Student: The target is a bacterial DUF433 domain-containing protein.

Target sequence: MKSNVIISDPQIMGGTPVFKGTRVPMQTLIDYLEAGSTIEEFLEGFPTVDRQQVIDFFEETKERFLANA

Starting minibinder sequence: SEDEIIEKAIKEIRKILKEEPNIARAIVKAIEVVLDAIIEMLKKGAAKHAWRVVLKAAEAIKNNPKFSDKDVKKFLNLVRNALLQVARYLANQ

In silico complex, binder last:
């Protein structure tokens, strides 16, 4: 099955990569973390994003990173 | 607890930094340990400070005389770029 954690839809923020089913950019998660905020603070601030979606994103990141290393 | 997961990860990273003679390979292995720790904390619902493991790993690299400030920057840049590149990859699926 295709991964459906991050999608691009031209009707959602001009195609900016977002968590599927939301208008929350993946870049927002990175911005929160680099600003010293927590993943819990991110999930509380953007409740349309599931914890499982964040888990799936990090698991895909690990898979892709190791495949390209 | 997340503190235990972080401390375990940092002990493993310190061992990698000590034992792996190839600087670039040590950094790649450290990134894998960090990502594993973040995933474990998220799955256990103990993710309040999950990103802290990234910062502590960077500190461990900085504190090892085998590694330079350039290597610390490379570690942090590779972590950030891994997240950005996978997001672009998934968005284009």
């Amino acid at each position: 099955m295709k991964s459906n954690v991050i999608i691009s839809d031209p009707q959602i923020m001009g195609g900016t990569p977002v968590f599927k089913g939301t208008r929350v950019p993946m870049q927002t998660l990175i911005d929160y973390l680099e600003a010293g905020s927590t993943i819990e603070e991110f999930l509380e601030g953007f409740p349309t994003v599931d914890r499982q979606q964040v888990i799936d994103f990090f698991e895909e990141t690990k898979e892709r990173f190791l495949a390209n290393a | 607890s997340e503190d235990e997961i972080i401390e375990k990860a940092i002990k493993e990273i310190r061992k990698i930094l000590k034992e792996e003679p190839n600087i670039a390979r040590a950094i790649v292995k450290a990134i894998e340990v960090v990502l594993d720790a973040i995933i474990e904390m998220l799955k256990k619902g103990a993710a309040k400070h999950a990103w802290r493991v990234v910062l502590k790993a960077a500190e461990a690299i900085k504190n090892n005389p085998k590694f330079s400030d350039k290597d610390v920057k490379k570690f942090l840049n590779l972590v950030r770029n891994a997240l950005l590149q996978v997001a672009r990859y998934l968005a284009n699926q």

All structures here, and all verdicts on whether binding rises, falls or holds, are computed rather than measured.

If L42D were made in the binder's second helix, would binding suffer?

Tutor: Yes, binding is predicted to suffer. Leu42 lies against the target's Ile39, Val54, Ile55 and Phe58. Aspartate gains a salt bridge to target Arg51 but lets go of Val54 and Phe58. The ion pair probably cannot repay the cost of putting a charge in so greasy a patch. The starting design remains the incumbent.

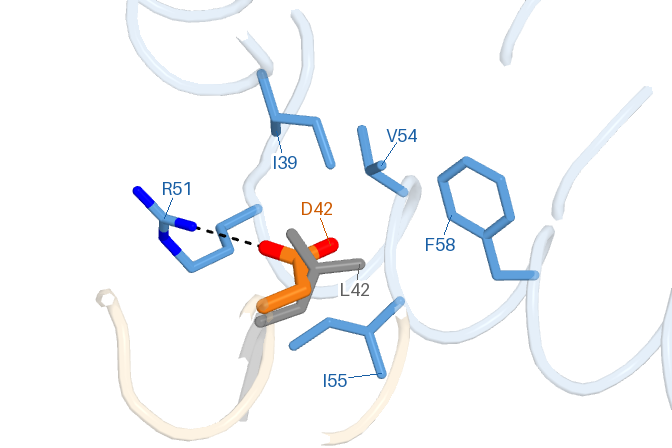
L42D, with the old side chain in gray, the new one in orange, and target Ile39, Arg51, Val54, Ile55 and Phe58 in blue. Dashes in these pictures mark polar contacts in a single prediction; the text follows the consensus of the predictions, so the two can differ.

Student: Is the L83A variant, altered in the fourth helix, a poorer binder than the incumbent?

Tutor: Yes, it is modelled as a poorer binder. Leu83 reaches the target's Ile30, Phe57, Phe58 and Thr61, whereas alanine reaches only Phe57. A lone methyl group likely leaves this hydrophobic space underfilled, so leucine stays.

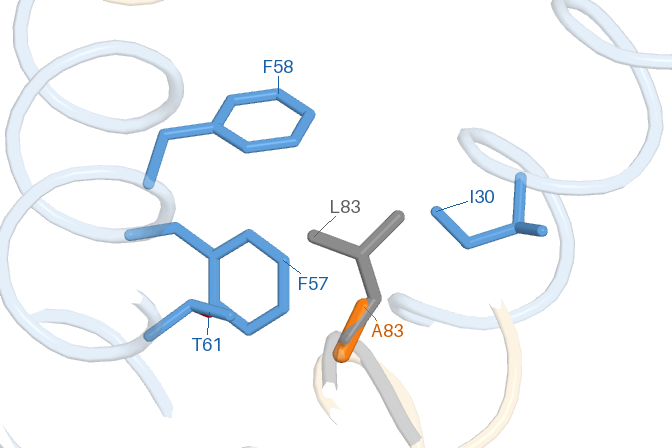
L83A beside target Ile30, Phe57, Phe58 and Thr61.

Student: After A50L, in the third helix, does the binder hold the target more or less avidly?

Tutor: Far more avidly, the prediction says. Ala50 only grazes target Ile39, while leucine settles against both Ile39 and Leu33. Its neighbours engage too: binder Lys48 forms a backbone hydrogen bond with target Ile39, binder His49 meets target Thr38, and binder Trp51 meets target Glu34. The larger nonpolar side chain seems to anchor this whole stretch. The A50L variant becomes the incumbent.

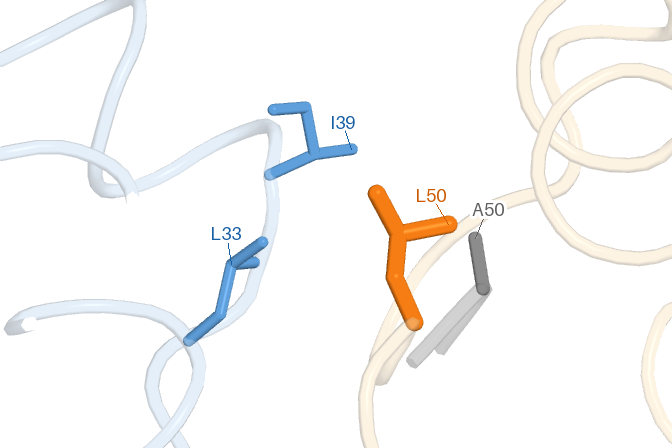
A50L beside target Leu33 and Ile39.

Student: If A91I were added in the binder's closing loop, would binding suffer?

Tutor: No, it is expected to hold steady. In the incumbent, Ala91 touches the target's Ile7, Ser8 and Pro17, and isoleucine keeps only Ser8 and Pro17. Nearby contacts shift in both directions, and the added bulk finds no new partner. Alanine is retained.

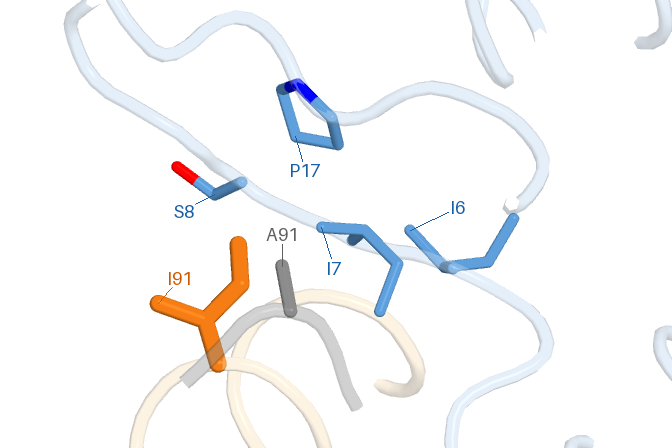
A91I near target Ile6, Ile7, Ser8 and Pro17.

Student: Does L35Y, in the second helix, make a poorer binder than the incumbent?

Tutor: No, an equivalent one, by prediction. Tyrosine keeps leucine's contacts with the target's Phe58, Thr61 and Lys62 and adds Phe65. There appears to be room for a ring, but touching more of the target brings no clear advantage, and the substitution is not kept.

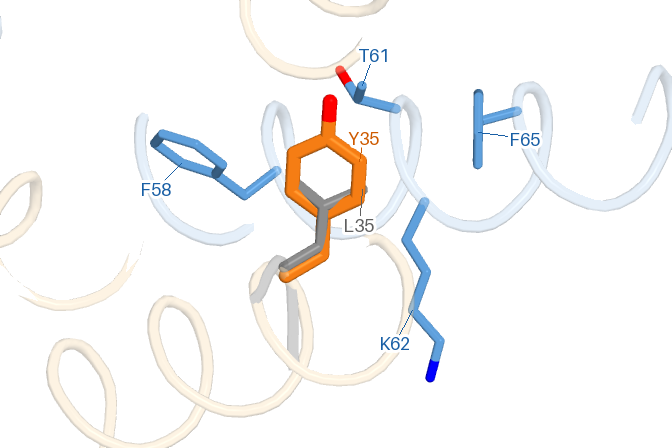
L35Y among target Phe58, Thr61, Lys62 and Phe65.

Student: After L84E, in the fourth helix, is the target bound more or less avidly?

Tutor: Apparently neither; computed binding looks unchanged. Leu84 rests on the target's Met26 and Ile30, while glutamate merely brushes Met26. Those nonpolar contacts seem dispensable, unlike those of binder Leu83 next door. The incumbent stands.

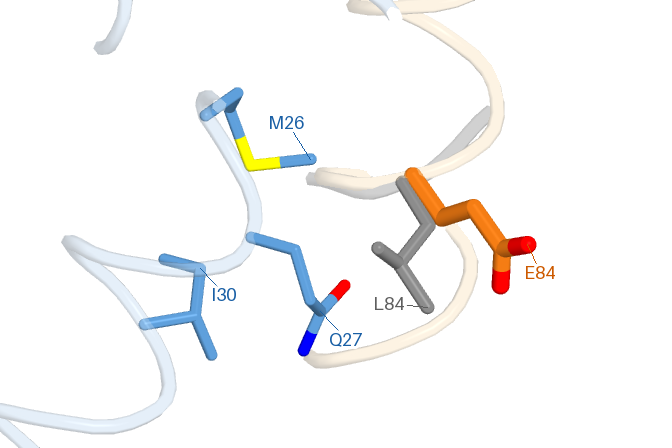
L84E near target Met26, Gln27 and Ile30.

Student: If the next step were L90A, in the closing loop, would binding suffer?

Tutor: No, predicted binding would actually improve. Leu90 touches the target's Ile6 and Glu60; alanine gives up Glu60 and lies against Ile6 and Ile7. Binder Val86 also picks up target Ile6 and Phe57, and binder Ala87 picks up target Pro17, although some other contacts lapse. A smaller side chain may let this end of the binder nestle closer to the target's loop. L90A joins A50L in the incumbent.

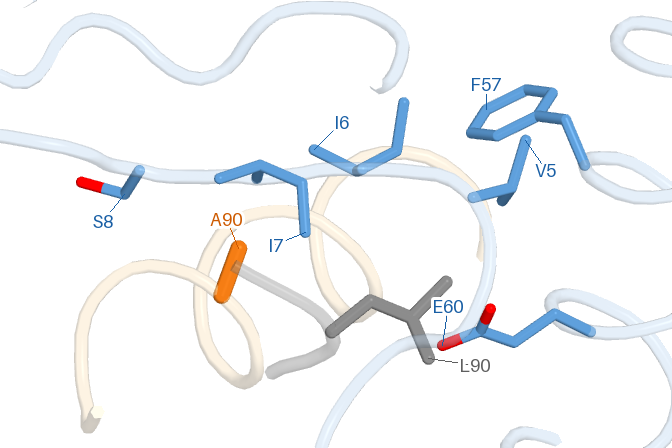
L90A with target Val5, Ile6, Ile7, Ser8, Phe57 and Glu60.

Student: Is the Y89D variant, at the end of the fourth helix, a poorer binder than this new incumbent?

Tutor: No, it is computed to be equivalent. Tyr89 leans on target Arg64 and hydrogen-bonds to target Asn68. Aspartate loses that hydrogen bond but forms a salt bridge with Arg64, so one polar interaction plausibly offsets the other. Tyrosine stays.

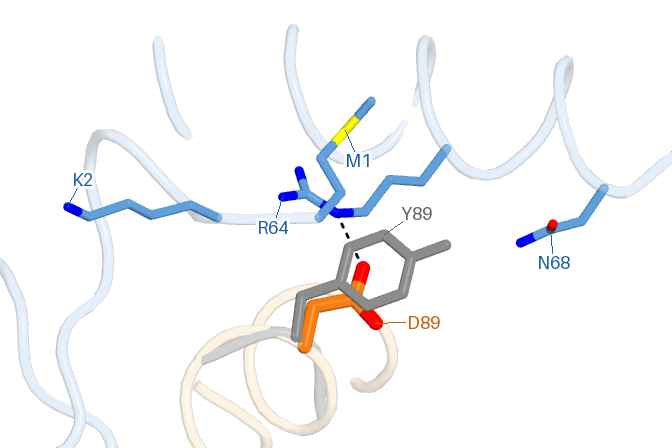
Y89D with target Met1, Lys2, Arg64 and Asn68.

Student: With D36E in the second helix, does the binder grip more or less avidly?

Tutor: Neither, as modelled. Asp36 forms a salt bridge with target Lys62. The longer glutamate still touches that lysine but loses the bridge, while binder Leu35 gains target Phe65. This ion pair does not appear decisive, and the incumbent keeps its aspartate.

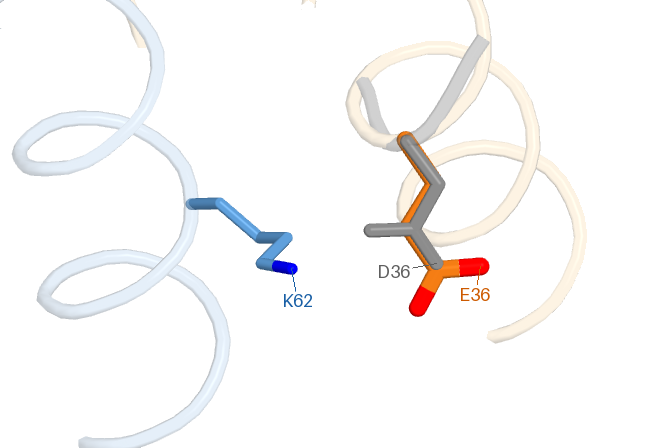
D36E beside target Lys62.

Student: Would binding suffer if N92Q were made in the closing loop?

Tutor: No, the prediction is that it would hold steady. Asn92 makes only glancing contact with target Lys2, and glutamine has no lasting contact at all. The position probably contributes little either way, so the substitution is left behind.

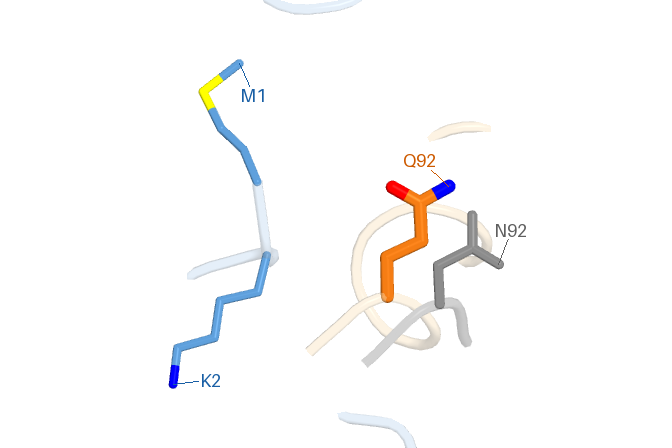
N92Q near target Met1 and Lys2.

Student: Is the I38Y variant, in the second helix, a poorer binder than the incumbent?

Tutor: Yes, it is predicted to be far poorer. Both side chains touch target Phe58. Elsewhere some contacts appear, while binder Leu83 loses target Thr61 and binder Ala90 loses target Ile7. These shifts do not readily explain so large a drop. Perhaps the bulky, hydroxyl-tipped ring fits badly where isoleucine sat and disturbs the helices. Isoleucine stays.

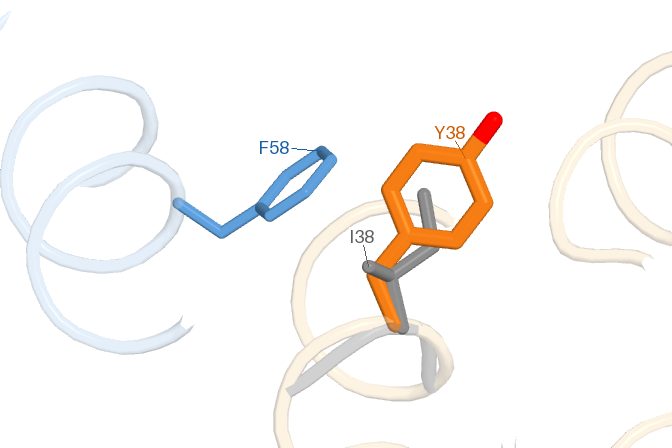
I38Y beside target Phe58.

Student: After L83N, back in the fourth helix, does the binder bind more or less avidly?

Tutor: Less avidly, it seems from the modelling. Asparagine keeps the target's Ile30 and Phe57 but loses Phe58 and Thr61. It is nearer to leucine in size than alanine is, but polar. Together, the two substitutions suggest that this site needs both bulk and hydrophobicity, and Leu83 is retained.

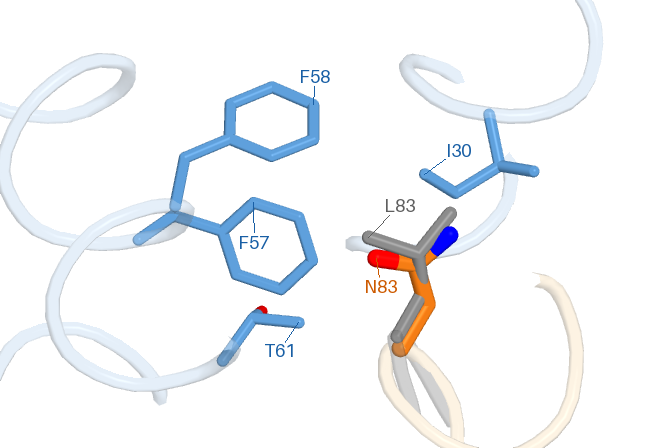
L83N among target Ile30, Phe57, Phe58 and Thr61.

Student: If A87M were made one turn further along that helix, would binding suffer?

Tutor: No, it is expected to stay level. Methionine touches the target's Pro17 and Met26, just as alanine does. The flexible chain seems to be accommodated without finding anything new to hold, and the incumbent is unchanged.

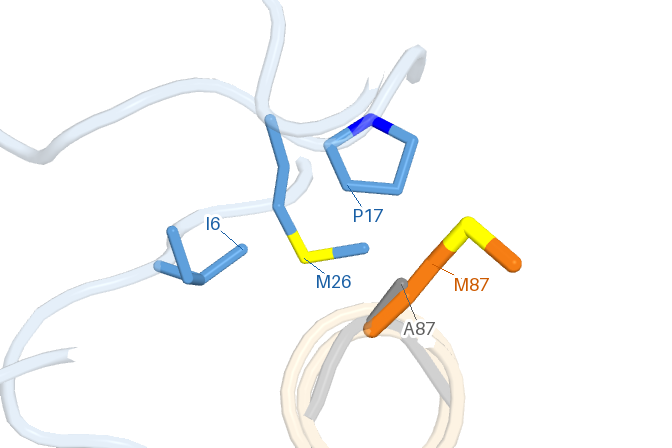
A87M near target Ile6, Pro17 and Met26.

Student: Does V86W, at the neighbouring position, give a poorer binder?

Tutor: No, the two are predicted to bind about equally. Val86 contacts the target's Ile6, Phe57, Glu60 and Thr61. Tryptophan keeps these, extends to Met1, Ser3 and Arg64, and hydrogen-bonds to Glu60. However, binder Leu35 loses target Thr61 and binder Ala90 loses target Ile7, so local gains may be cancelled elsewhere. Valine stays.

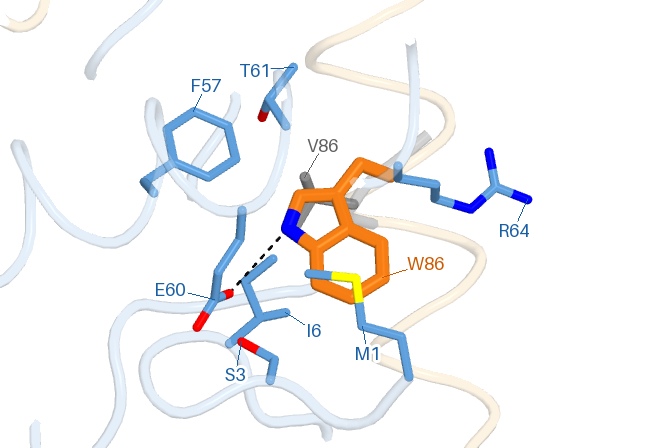
V86W with target Met1, Ser3, Ile6, Phe57, Glu60, Thr61 and Arg64.

Student: After W51V, in the third helix, is binding more or less avid?

Tutor: Apparently neither, going by the computation. Trp51 covers the target's Leu33 and Glu34, whereas valine hardly reaches Leu33 and Gly36. Meanwhile binder Leu50 gains target Phe58. Either the large ring contributes little or small adjustments make up for its loss. The incumbent keeps tryptophan.

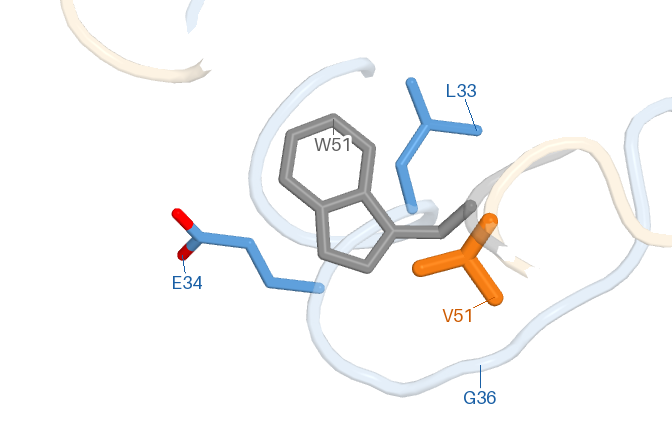
W51V near target Leu33, Glu34 and Gly36.

Student: If I31W were made in the second helix, would binding suffer?

Tutor: Yes, predicted binding would suffer greatly. Either side chain touches target Phe65, but with tryptophan, binder Ala82 loses its own contact with that ring, while binder Tyr89 gains target Met1. The large indole may crowd the space around Phe65, though the contacts alone do not account for the size of the loss. Ile31 is kept.

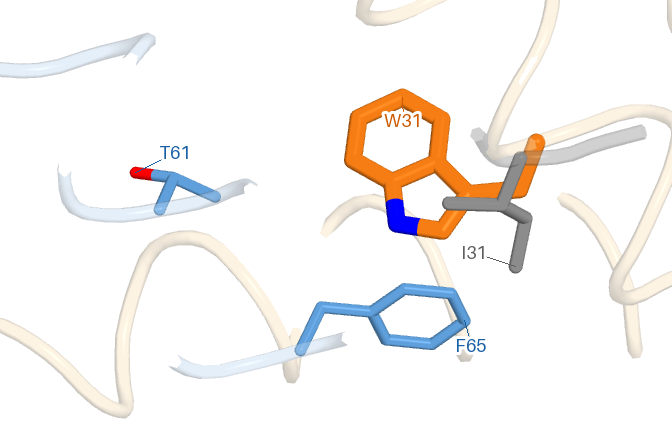
I31W beside target Thr61 and Phe65.

Student: Is the A87I variant, in the fourth helix, a poorer binder than the incumbent?

Tutor: Yes, a much poorer one, as modelled. Isoleucine keeps the target's Pro17 and Met26 and adds Ile30 and Phe57, yet binder Val86 loses target Ile6 and binder Ala90 loses target Ile7. Since methionine is tolerated, size alone is an unlikely cause. Isoleucine branches right beside the backbone, which may prop the helix away from the target's loop. The substitution is dropped.

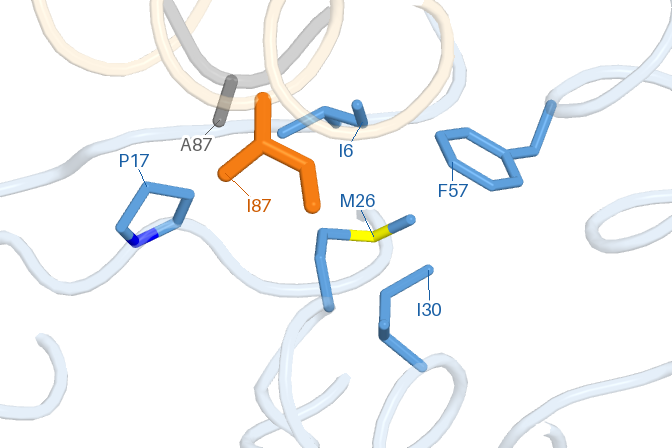
A87I with target Ile6, Pro17, Met26, Ile30 and Phe57.

Student: After A87K, at the same position, does the binder bind more or less avidly?

Tutor: More avidly, by prediction. Lysine touches the target's Pro17 and Met26, as alanine does, while binder Leu84 gains target Ile30 and binder Tyr89 gains target Ser3. Its unbranched chain presumably fits as methionine's does. The charged tip may supply the advantage, but no salt bridge appears, so the contacts leave that open. A87K is carried forward.

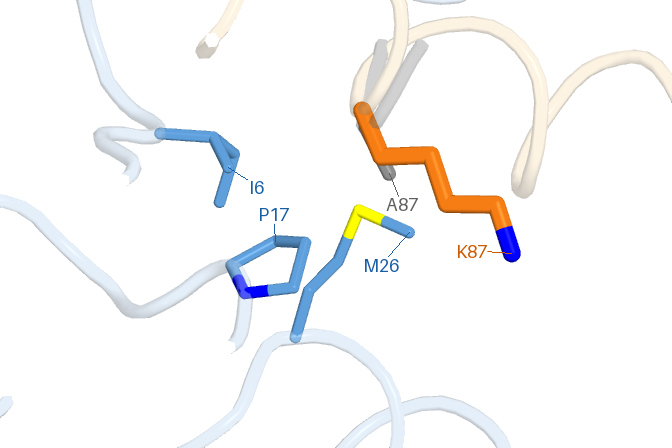
A87K near target Ile6, Pro17 and Met26.

Student: Which design comes out best overall?

Tutor: The A50L/A87K/L90A variant, which has a confidently modelled interface and is predicted to bind far better than the starting design.

Final sequence: SEDEIIEKAIKEIRKILKEEPNIARAIVKAIEVVLDAIIEMLKKGAAKHLWRVVLKAAEAIKNNPKFSDKDVKKFLNLVRNALLQVKRYAANQ

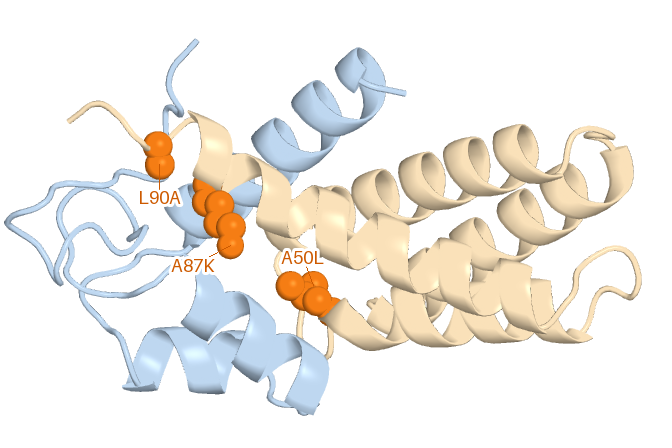
The final complex, with the target in pale blue, the binder in pale orange and the side chains of A50L/A87K/L90A as orange spheres.

Student: So what does this target want from a binder?

Tutor: The predictions favor a well-fitted aliphatic core facing the target's helices. Binder Leu42 and Leu83 cover the hydrophobic surface around target Phe58, binder Ile38 and Ile31 meet target Phe58 and Phe65 respectively, and binder Leu50 extends the interface to target Leu33 and Ile39. Near the target's N-terminal loop, they favor a small alanine at binder position 90 and lysine at 87.

They disfavor a charged aspartate at binder position 42, a small or polar residue at 83, the large aromatics tried at 31 and 38, and beta-branched isoleucine at 87. Binder positions 35, 36, 51, 84, 86, 89, 91 and 92 each tolerate the substitution tried, without benefit. Extra contacts or a new salt bridge do not by themselves improve predicted binding; the side chain's shape and polarity have to suit its site.